Biochemist: The target is elongation factor P from Candidatus Berkelbacteria: MLNIAQLKVGTKFEYKDEPWIVLESNHLKLGRGGGIQQLKIKNLLNGKIVNQNIKGNEKFEEADIQTKNIQFLYTSNDESFFMDCADFEQFIIKTDLIENKLKFIKSEQNVSGVFYQDKLIEINLPDKVTMKVIGAETGLKGDRQSAGTKPVTIETGAIIQAPLFIKKDDLIVINTQNGTYSERKK

The starting minibinder is: QELIEEIIEALEIAIHSIVKALRAVKKAEKEAKDSEKLEKLKESLEEILKELIRMYAIAEKERRELEDQ

Predicted starting complex, target first:
Amino acid sequence: MLNIAQLKVGTKFEYKDEPWIVLESNHLKLGRGGGIQQLKIKNLLNGKIVNQNIKGNEKFEEADIQTKNIQFLYTSNDESFFMDCADFEQFIIKTDLIENKLKFIKSEQNVSGVFYQDKLIEINLPDKVTMKVIGAETGLKGDRQSAGTKPVTIETGAIIQAPLFIKKDDLIVINTQNGTYSERKK
Amino acid sequence: QELIEEIIEALEIAIHSIVKALRAVKKAEKEAKDSEKLEKLKESLEEILKELIRMYAIAEKERRELEDQ
């Protein structure tokens, strides 16, 4: 059981039957026997962020959040399928929840899966991934000189900005956290 | 077009079946003493899975290109 003073940044707790994580926390004393915890919290199932004041007499359970190494199998319709590499159990997550990360996941890519009560709710990518360039425009008029970069298509189908010297079939390193070109591999 | 969809569906079934086989081999390893035959079977199934996933990605890419014309 957690009291309001224990709801610190990074704490994962059950609130209204769902898992939340504390993003910001301020404690205010209000006379004898109590206080208010001013929280900014994020729902771990849907990503919503709310500000919530919690009174000093409330108690909470810690949320059961676990991580596992999992491997991407494929996406079919609106679902993405993953497998635990150790015991080969399969997991499904709605593709919409991971769409912005999926563009940096190759076939067979290992990622870290975040689980709530045995359900896959989120994935975390390695900080850097290497991708093959499958498309690079050579002569987009008006764009090339002033930008210093150009759009390239990587093997997952995504488009990222890369230096003008990048060509089709090059291997490039991408920062998965912000989707930016980092370097060319030989 | 209908052929590429049939290939993709068959690959999904194949992937699912191989993952089930891997789970069964893993359980057999835990219930029995370690067996070199079970380990070699697991390795073979993992190689097949890698190839099936690669083939699925190729087939999906082909489907997207046909839909974009």
């Amino acid at each position: 059981m957690l009291n309001i003073a224990q709801l610190k940044v990074g704490t994962k707790f059950e609130y209204k039957d769902e898992p939340w994580i504390v993003l910001e926390s301020n404690h205010l004393k209000l006379g004898r026997g109590g206080g208010i915890q001013q929280l900014k919290i994020k729902n771990l199932l849907n990503g919503k962020i709310v500000n919530q004041n919690i009174k000093g007499n409330e108690k909470f359970e810690e949320a059961d959040i676990q991580t596992k190494n999992i491997q991407f199998l494929y996406t079919s319709n609106d679902e993405s399928f993953f497998m635990d590499c150790a015991d080969f159990e399969q997991f499904i997550i709605k593709t919409d929840l991971i769409e912005n990360k999926l563009k940096f996941i190759k076939s067979e890519q290992n990622v870290s899966g975040v689980f709530y009560q045995d359900k896959l709710i989120e994935i975390n990518l390695p900080d850097k991934v290497t991708m093959k360039v499958i498309g690079a425009e050579t002569g987009l008029k008006g764009d090339r000189q002033s930008a210093g970069t150009k759009p390239v298509t990587i093997e997952t189908g995504a488009i990222i900005q890369a230096p003008l010297f990048i060509k089709k079939d090059d291997l490039i390193v991408i920062n998965t956290q912000n989707g930016t070109y980092s370097e060319r591999k030989k | 077009q209908e052929l590429i969809e049939e290939i993709i569906e068959a690959l999904e079934i194949a992937i699912h079946s191989i993952v089930k086989a891997l789970r069964a081999v893993k359980k057999a390893e835990k219930e029995a003493k370690d067996s070199e035959k079970l380990e070699k079977l697991k390795e073979s199934l993992e190689e097949i899975l890698k190839e099936l996933i690669r083939m699925y990605a190729i087939a999906e890419k082909e489907r997207r290109e046909l839909e974009d014309q």

Structural biologist: Every structure and outcome here is computed, with no measured affinity behind it.

Biochemist: True or false: swapping the binder's glutamate 12 to phenylalanine and leucine 49 to isoleucine loosens predicted binding.

Structural biologist: True, it is modelled as weaker. Originally, Glu12 on helix 1 lies against target Tyr74 and hydrogen-bonds to target Ser76, while Leu49 on helix 2 touches target Met83. The mutant has no reliable placement, so its contacts offer no explanation. The starting design remains our template.

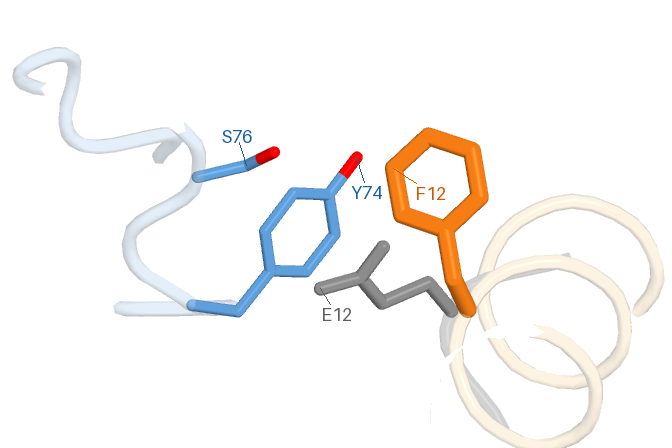
Glutamate 12 to phenylalanine near Tyr74 and Ser76, with the old side chain gray, the new orange and target residues blue. Here and below, any dashes link polar atoms that lie close in one sampled model; the discussion ignores those that don't recur across predictions.

Biochemist: Evaluate leucine 22 to methionine with tyrosine 56 to histidine: better, worse or equivalent?

Structural biologist: A better predicted binder, and the new template. Position 22 on helix 1 still meets target Phe88. His56 on helix 2 keeps target Tyr74 but loses tyrosine's hydrogen bond to the Thr75 backbone. Meanwhile, binder Arg23 gains a salt bridge and backbone hydrogen bond with target Asp87, which may help.

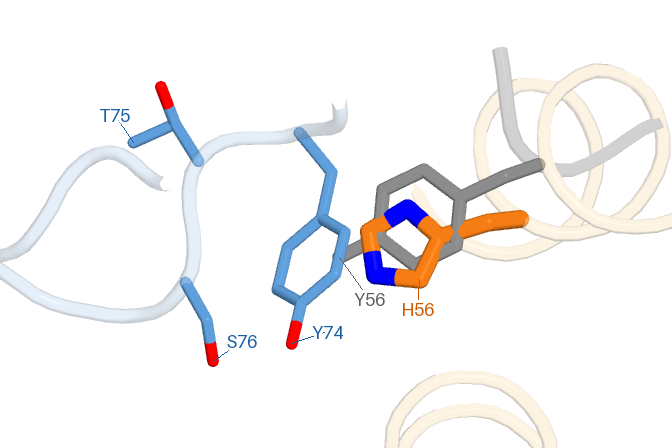
Tyrosine 56 to histidine beside target Tyr74, Thr75 and Ser76.

Biochemist: Do glutamate 12 to histidine, lysine 20 to glutamine, arginine 23 to glutamate and leucine 49 to isoleucine leave affinity intact?

Structural biologist: No, predicted affinity drops sharply, and the pose is uncertain. Arg23 normally sits by target Asp87 and Glu89, so a glutamate there might be repelled, but any of the swaps could contribute.

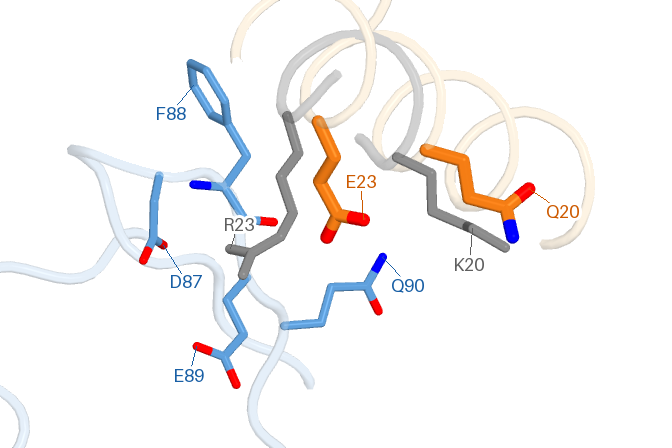
Arginine 23 to glutamate and lysine 20 to glutamine near target Asp87, Phe88, Glu89 and Gln90.

Biochemist: True or false: lysine 42 to arginine with glutamate 46 to methionine weakens binding.

Structural biologist: False; modelled binding tightens, and both swaps carry forward. These helix 2 positions had little lasting contact in the template. Now Arg42 rests on target Phe88, and Met46 reaches both Met83 and Phe88. Covering that greasy patch plausibly helps.

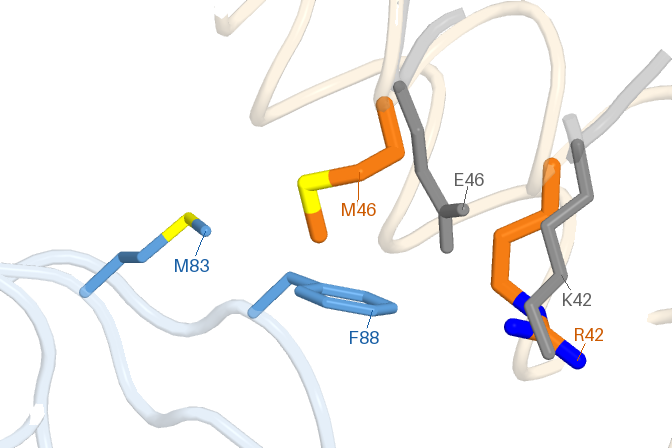
Glutamate 46 to methionine and lysine 42 to arginine by target Met83 and Phe88.

Biochemist: How would you rate glutamate 12 to isoleucine, isoleucine 15 to serine, arginine 42 to isoleucine and isoleucine 53 to valine?

Structural biologist: Much worse, by prediction. Ile12 cannot hydrogen-bond to target Ser76, though Ile42 retains Phe88. The smaller Ser15 and Val53 retreat from target Leu73, as does the unchanged Val19, so poorer coverage of that leucine may matter.

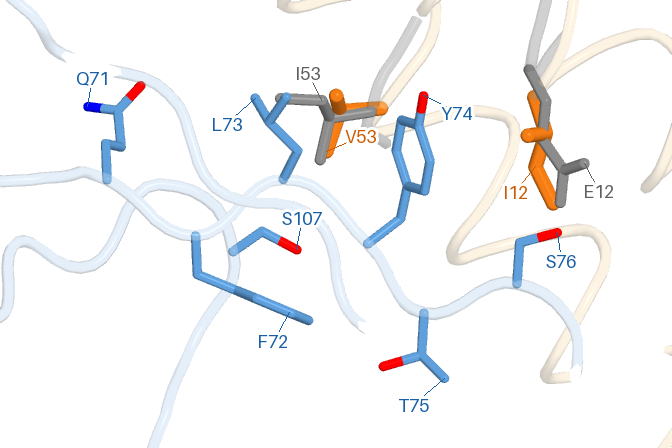
Glutamate 12 to isoleucine and isoleucine 53 to valine near target Leu73, Tyr74, Ser76 and Ser107.

Biochemist: Does affinity hold with lysine 26 to arginine, lysine 50 to serine, isoleucine 53 to lysine and glutamate 60 to valine?

Structural biologist: Predicted affinity actually rises, making this the template. Lys53 on helix 2 keeps isoleucine's contact with target Leu73 while hydrogen-bonding to Gln71 and the backbones of Phe72 and Ser107. Its greasy stem and polar tip seem to suit that mixed surface. Arg26 adds a hydrogen bond to the target's Ala86 backbone, Ser50 adds one to Glu108, and Val60 makes no lasting contact. No swap earns the credit alone.

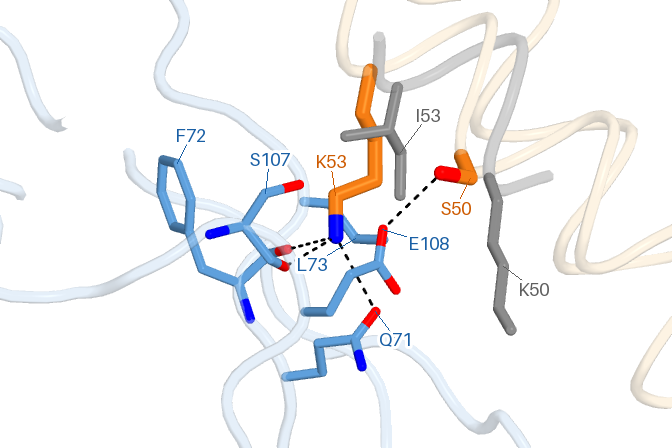
Isoleucine 53 to lysine and lysine 50 to serine near target Gln71, Phe72, Leu73, Ser107 and Glu108.

Biochemist: True or false: glutamine 1 to aspartate, methionine 22 to alanine, leucine 41 to isoleucine and arginine 64 to lysine weaken binding.

Structural biologist: False; predicted binding is roughly equal, so the template stays. Ala22 loses target Met83 but still touches Phe88, suggesting that bulk is optional there. The other positions never steadily touch the target.

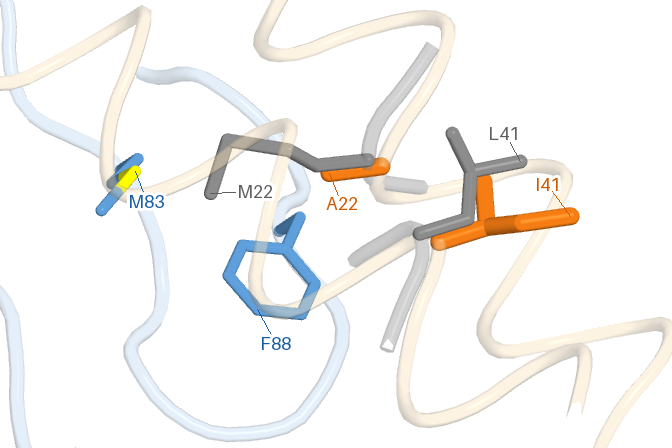
Methionine 22 to alanine and leucine 41 to isoleucine, with target Met83 and Phe88.

Biochemist: Evaluate arginine 26 to lysine, arginine 42 to glutamine, leucine 49 to lysine and lysine 53 to arginine.

Structural biologist: A worse predicted binder. Lys49 and Arg53 both form salt bridges with target Glu108, yet both give up packing against Leu73. Lys26 also loses the bond to Ala86, while Gln42 retains Phe88. Added charge pairs apparently don't repay those losses.

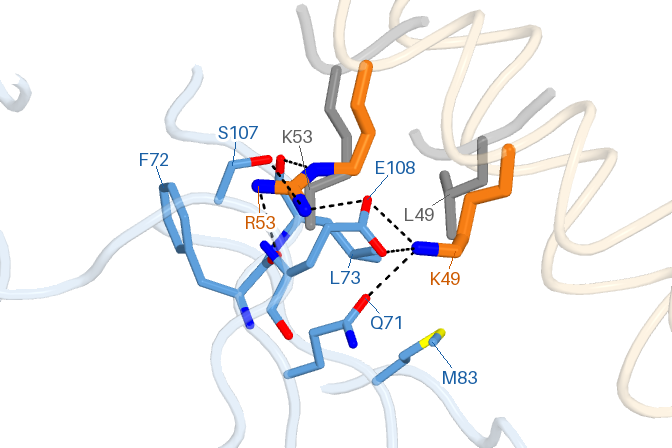
Lysine 53 to arginine and leucine 49 to lysine near target Gln71, Leu73, Met83 and Glu108.

Biochemist: Do lysine 20 to glutamate and histidine 56 to arginine preserve affinity?

Structural biologist: Yes, in the model, though neither is kept. Glu20 hydrogen-bonds to target Gln90, Arg56 to the Thr75 backbone, and binder His16 to Tyr74. Arg23 lets go of target Asp87, so gains and losses may cancel.

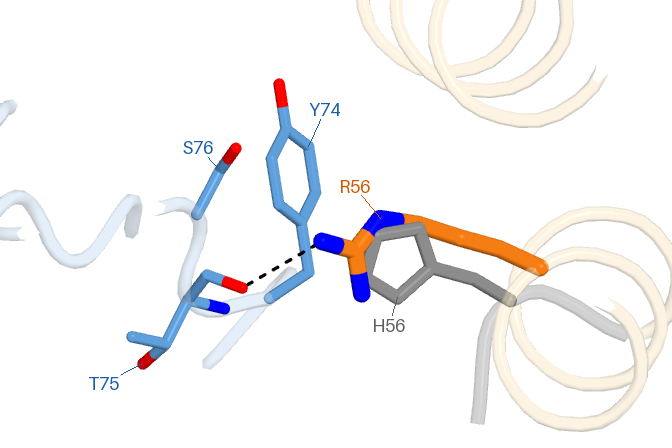
Histidine 56 to arginine beside target Tyr74, Thr75 and Ser76.

Biochemist: True or false: glutamate 12 to threonine, histidine 16 to asparagine, arginine 23 to isoleucine and lysine 53 to asparagine loosen binding.

Structural biologist: True, the computed loss is large. Thr12 loses target Ser76, Ile23 cannot pair with Asp87, and the short Asn53 merely grazes the site lysine filled. Asn16 hydrogen-bonds to target Tyr74 and Gln90, evidently without compensating.

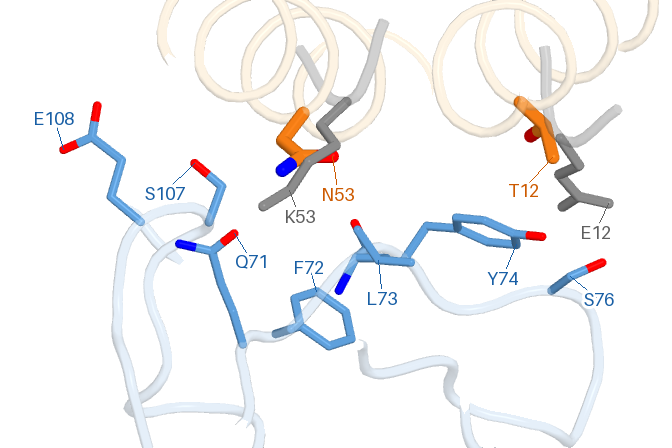
Lysine 53 to asparagine and glutamate 12 to threonine near target Gln71, Leu73, Tyr74, Ser76 and Ser107.

Biochemist: Is histidine 16 to asparagine with lysine 20 to glutamate better, worse or equivalent?

Structural biologist: Equivalent as modelled, so the template stands. Asn16 on helix 1 trades hydrogen bonding with target Gln90 for Tyr74, and position 20 still only brushes Gln90. Arg23 again releases Asp87, so that salt bridge seems dispensable.

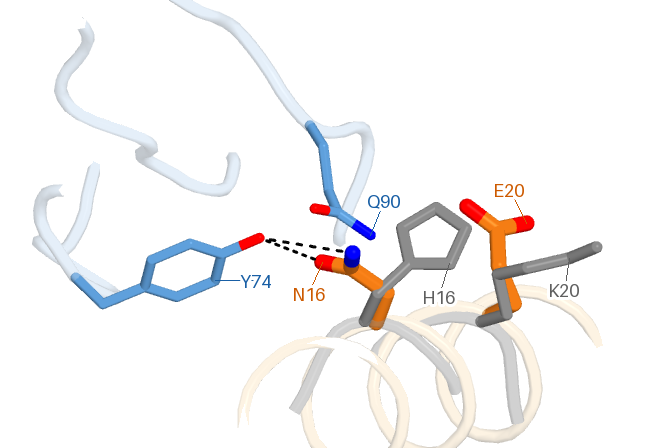
Histidine 16 to asparagine and lysine 20 to glutamate by target Tyr74 and Gln90.

Biochemist: Do valine 19 to alanine and lysine 20 to alanine leave affinity intact?

Structural biologist: No, predicted affinity falls. Val19 on helix 1 nestles among target Leu73, Met83, Phe88 and Gln90, whereas alanine reaches only Gln90. Position 20 hardly touches the target either way, so the vacated hydrophobic space is the likelier cause.

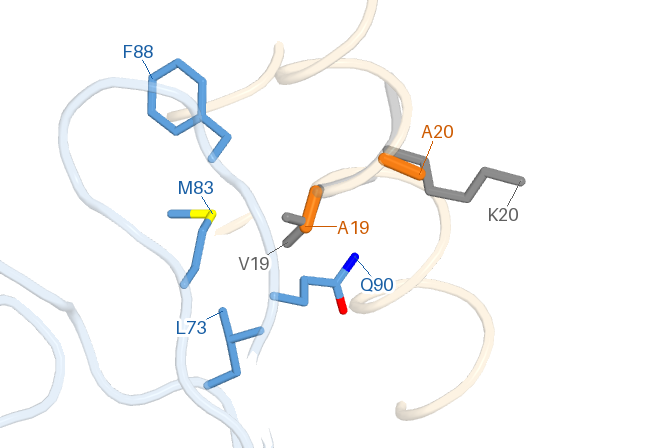
Valine 19 to alanine and lysine 20 to alanine near target Leu73, Met83, Phe88 and Gln90.

Biochemist: True or false: glutamate 12 to arginine with isoleucine 15 to leucine binds less tightly.

Structural biologist: True, according to the prediction. Arg12 preserves contact with target Tyr74 and a hydrogen bond to Ser76, so that bond alone isn't enough. Leu15 and the unchanged Lys53 both lose target Leu73, hinting that isoleucine's shape matters at 15.

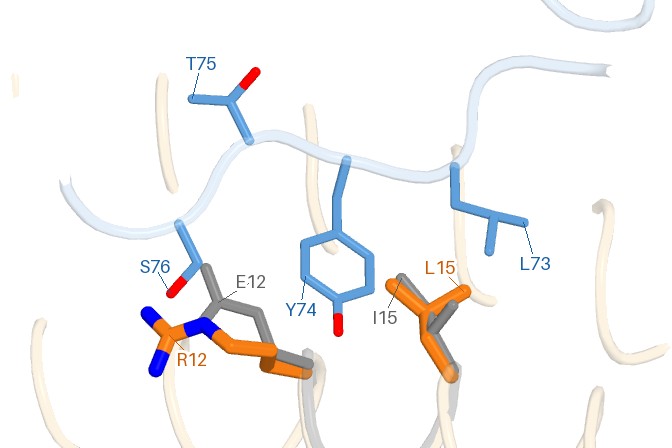
Glutamate 12 to arginine and isoleucine 15 to leucine along target Leu73 through Ser76.

Biochemist: Evaluate arginine 42 to glutamate with lysine 53 to glutamate.

Structural biologist: A worse binder in the model. Glu42 still rests on target Phe88. Glu53 keeps Leu73 but loses lysine's hydrogen bonds and brings negative charge close to target Glu108, probably causing repulsion.

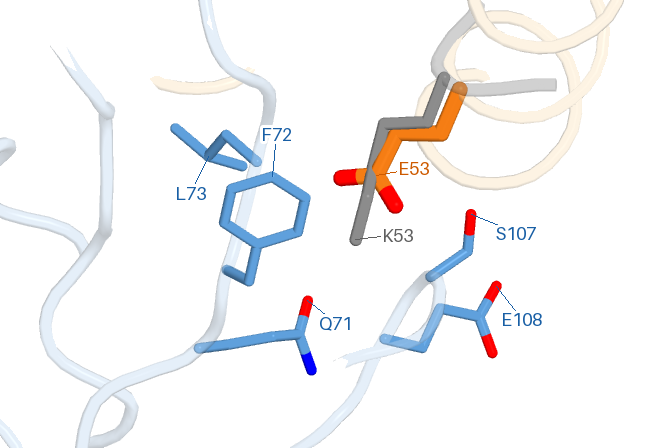
Lysine 53 to glutamate near target Gln71, Phe72, Leu73, Ser107 and Glu108.

Biochemist: Does affinity survive isoleucine 15 to methionine and arginine 42 to tyrosine?

Structural biologist: No, it is predicted to fall steeply. Met15 keeps target Tyr74 but misses Leu73, just as serine and leucine do. Tyr42 still meets Phe88. The contacts don't fully explain so large a drop.

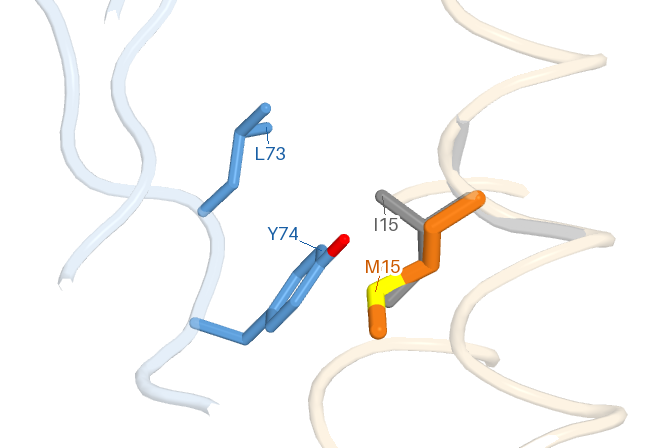
Isoleucine 15 to methionine beside target Leu73 and Tyr74.

Biochemist: True or false: arginine 42 to isoleucine with serine 50 to tyrosine weakens binding.

Structural biologist: False; computed binding is about level, and the template stays. Ile42 keeps target Phe88. Tyr50 replaces serine's hydrogen bond to target Glu108 with one to Gln71 and lies against both. These positions appear to have some latitude.

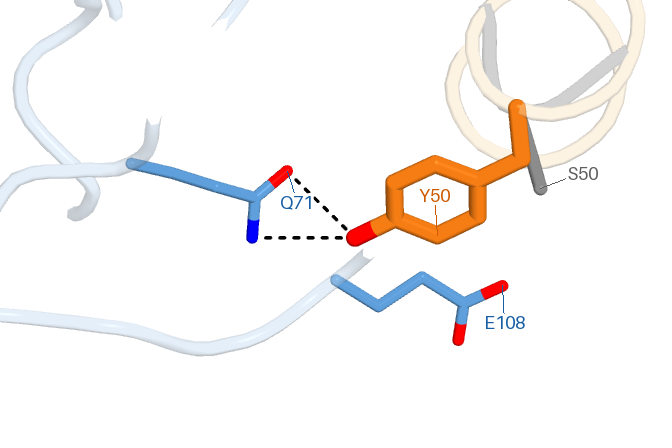
Serine 50 to tyrosine by target Gln71 and Glu108.

Biochemist: How do you rate glutamate 12 to tryptophan with histidine 16 to asparagine?

Structural biologist: Far worse, as predicted. Trp12 covers target Tyr74 and Ser76 without the hydrogen bond, Asn16 bonds to Gln90, and Arg23 leaves Asp87. Since an earlier mutant tolerates both Asn16 and the loss of that salt bridge, suspicion falls on the bulky tryptophan.

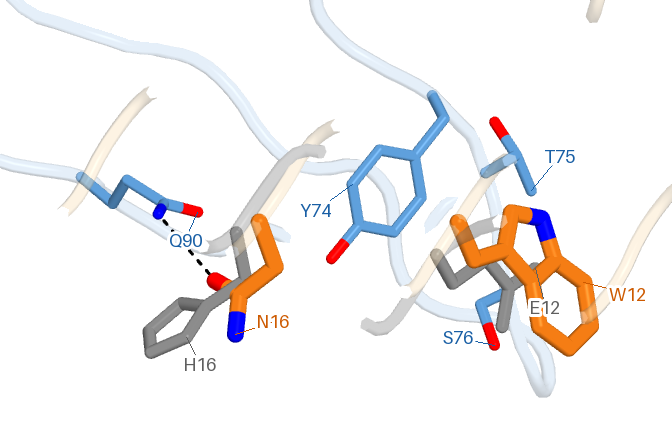
Glutamate 12 to tryptophan and histidine 16 to asparagine near target Tyr74, Thr75, Ser76 and Gln90.

Biochemist: Do lysine 20 to glutamate, methionine 22 to leucine, lysine 33 to proline and serine 50 to lysine leave affinity intact?

Structural biologist: Yes, modelled affinity holds, with no gain to keep. Glu20 hydrogen-bonds to target Gln90 and Lys50 forms a salt bridge with Glu108, perhaps offsetting Leu22 losing Met83 and Arg23 losing Asp87. Pro33 sits in a binder loop without lasting target contact.

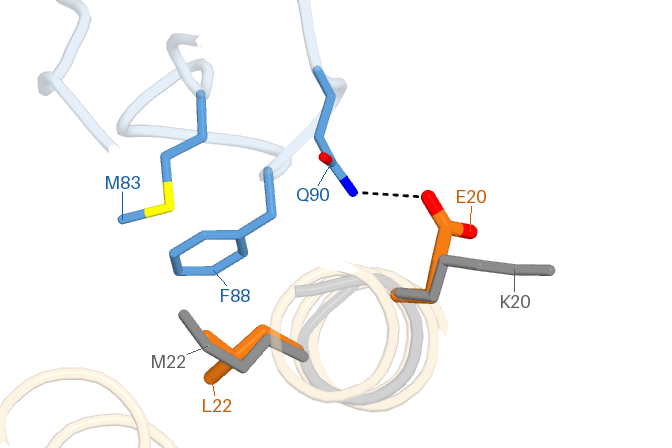
Methionine 22 to leucine and lysine 20 to glutamate near target Met83, Phe88 and Gln90.

Biochemist: Which design comes out best?

Structural biologist: The template carrying Met22, Arg26, Arg42, Met46, Ser50, Lys53, His56 and Val60. It has a confidently modelled interface and is predicted to bind far better than the start: QELIEEIIEALEIAIHSIVKAMRAVRKAEKEAKDSEKLEKLRESLMEILSELKRMHAIAVKERRELEDQ

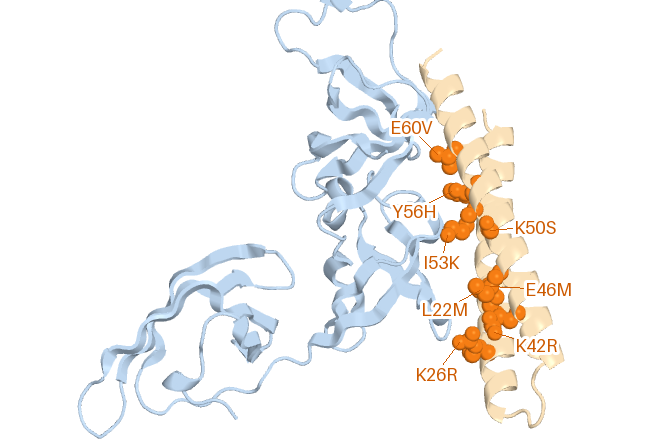
The final complex, with the target pale blue, the binder pale orange and side chains that differ from the start as orange spheres.

Biochemist: What does this target want from a binder?

Structural biologist: The predictions favor binder Ile15, Val19 and Leu49 covering the hydrophobic strand surface formed by target Leu73, Tyr74, Met83 and Phe88. Around it, they favor Glu12 at target Ser76, Arg23 and Arg26 along the Ala86 and Asp87 loop, and Lys53 lying across Leu73 to donate hydrogen bonds. Binder positions 16, 20, 22, 50 and 56 accept some variety, as does 42, provided it probably still reaches Phe88.

Although the swaps always come in groups, the pattern argues against replacing Glu12 or Ile15, shrinking Val19, placing acids at 23 or 53 beside the target's own, or trading away Leu73 packing for extra salt bridges.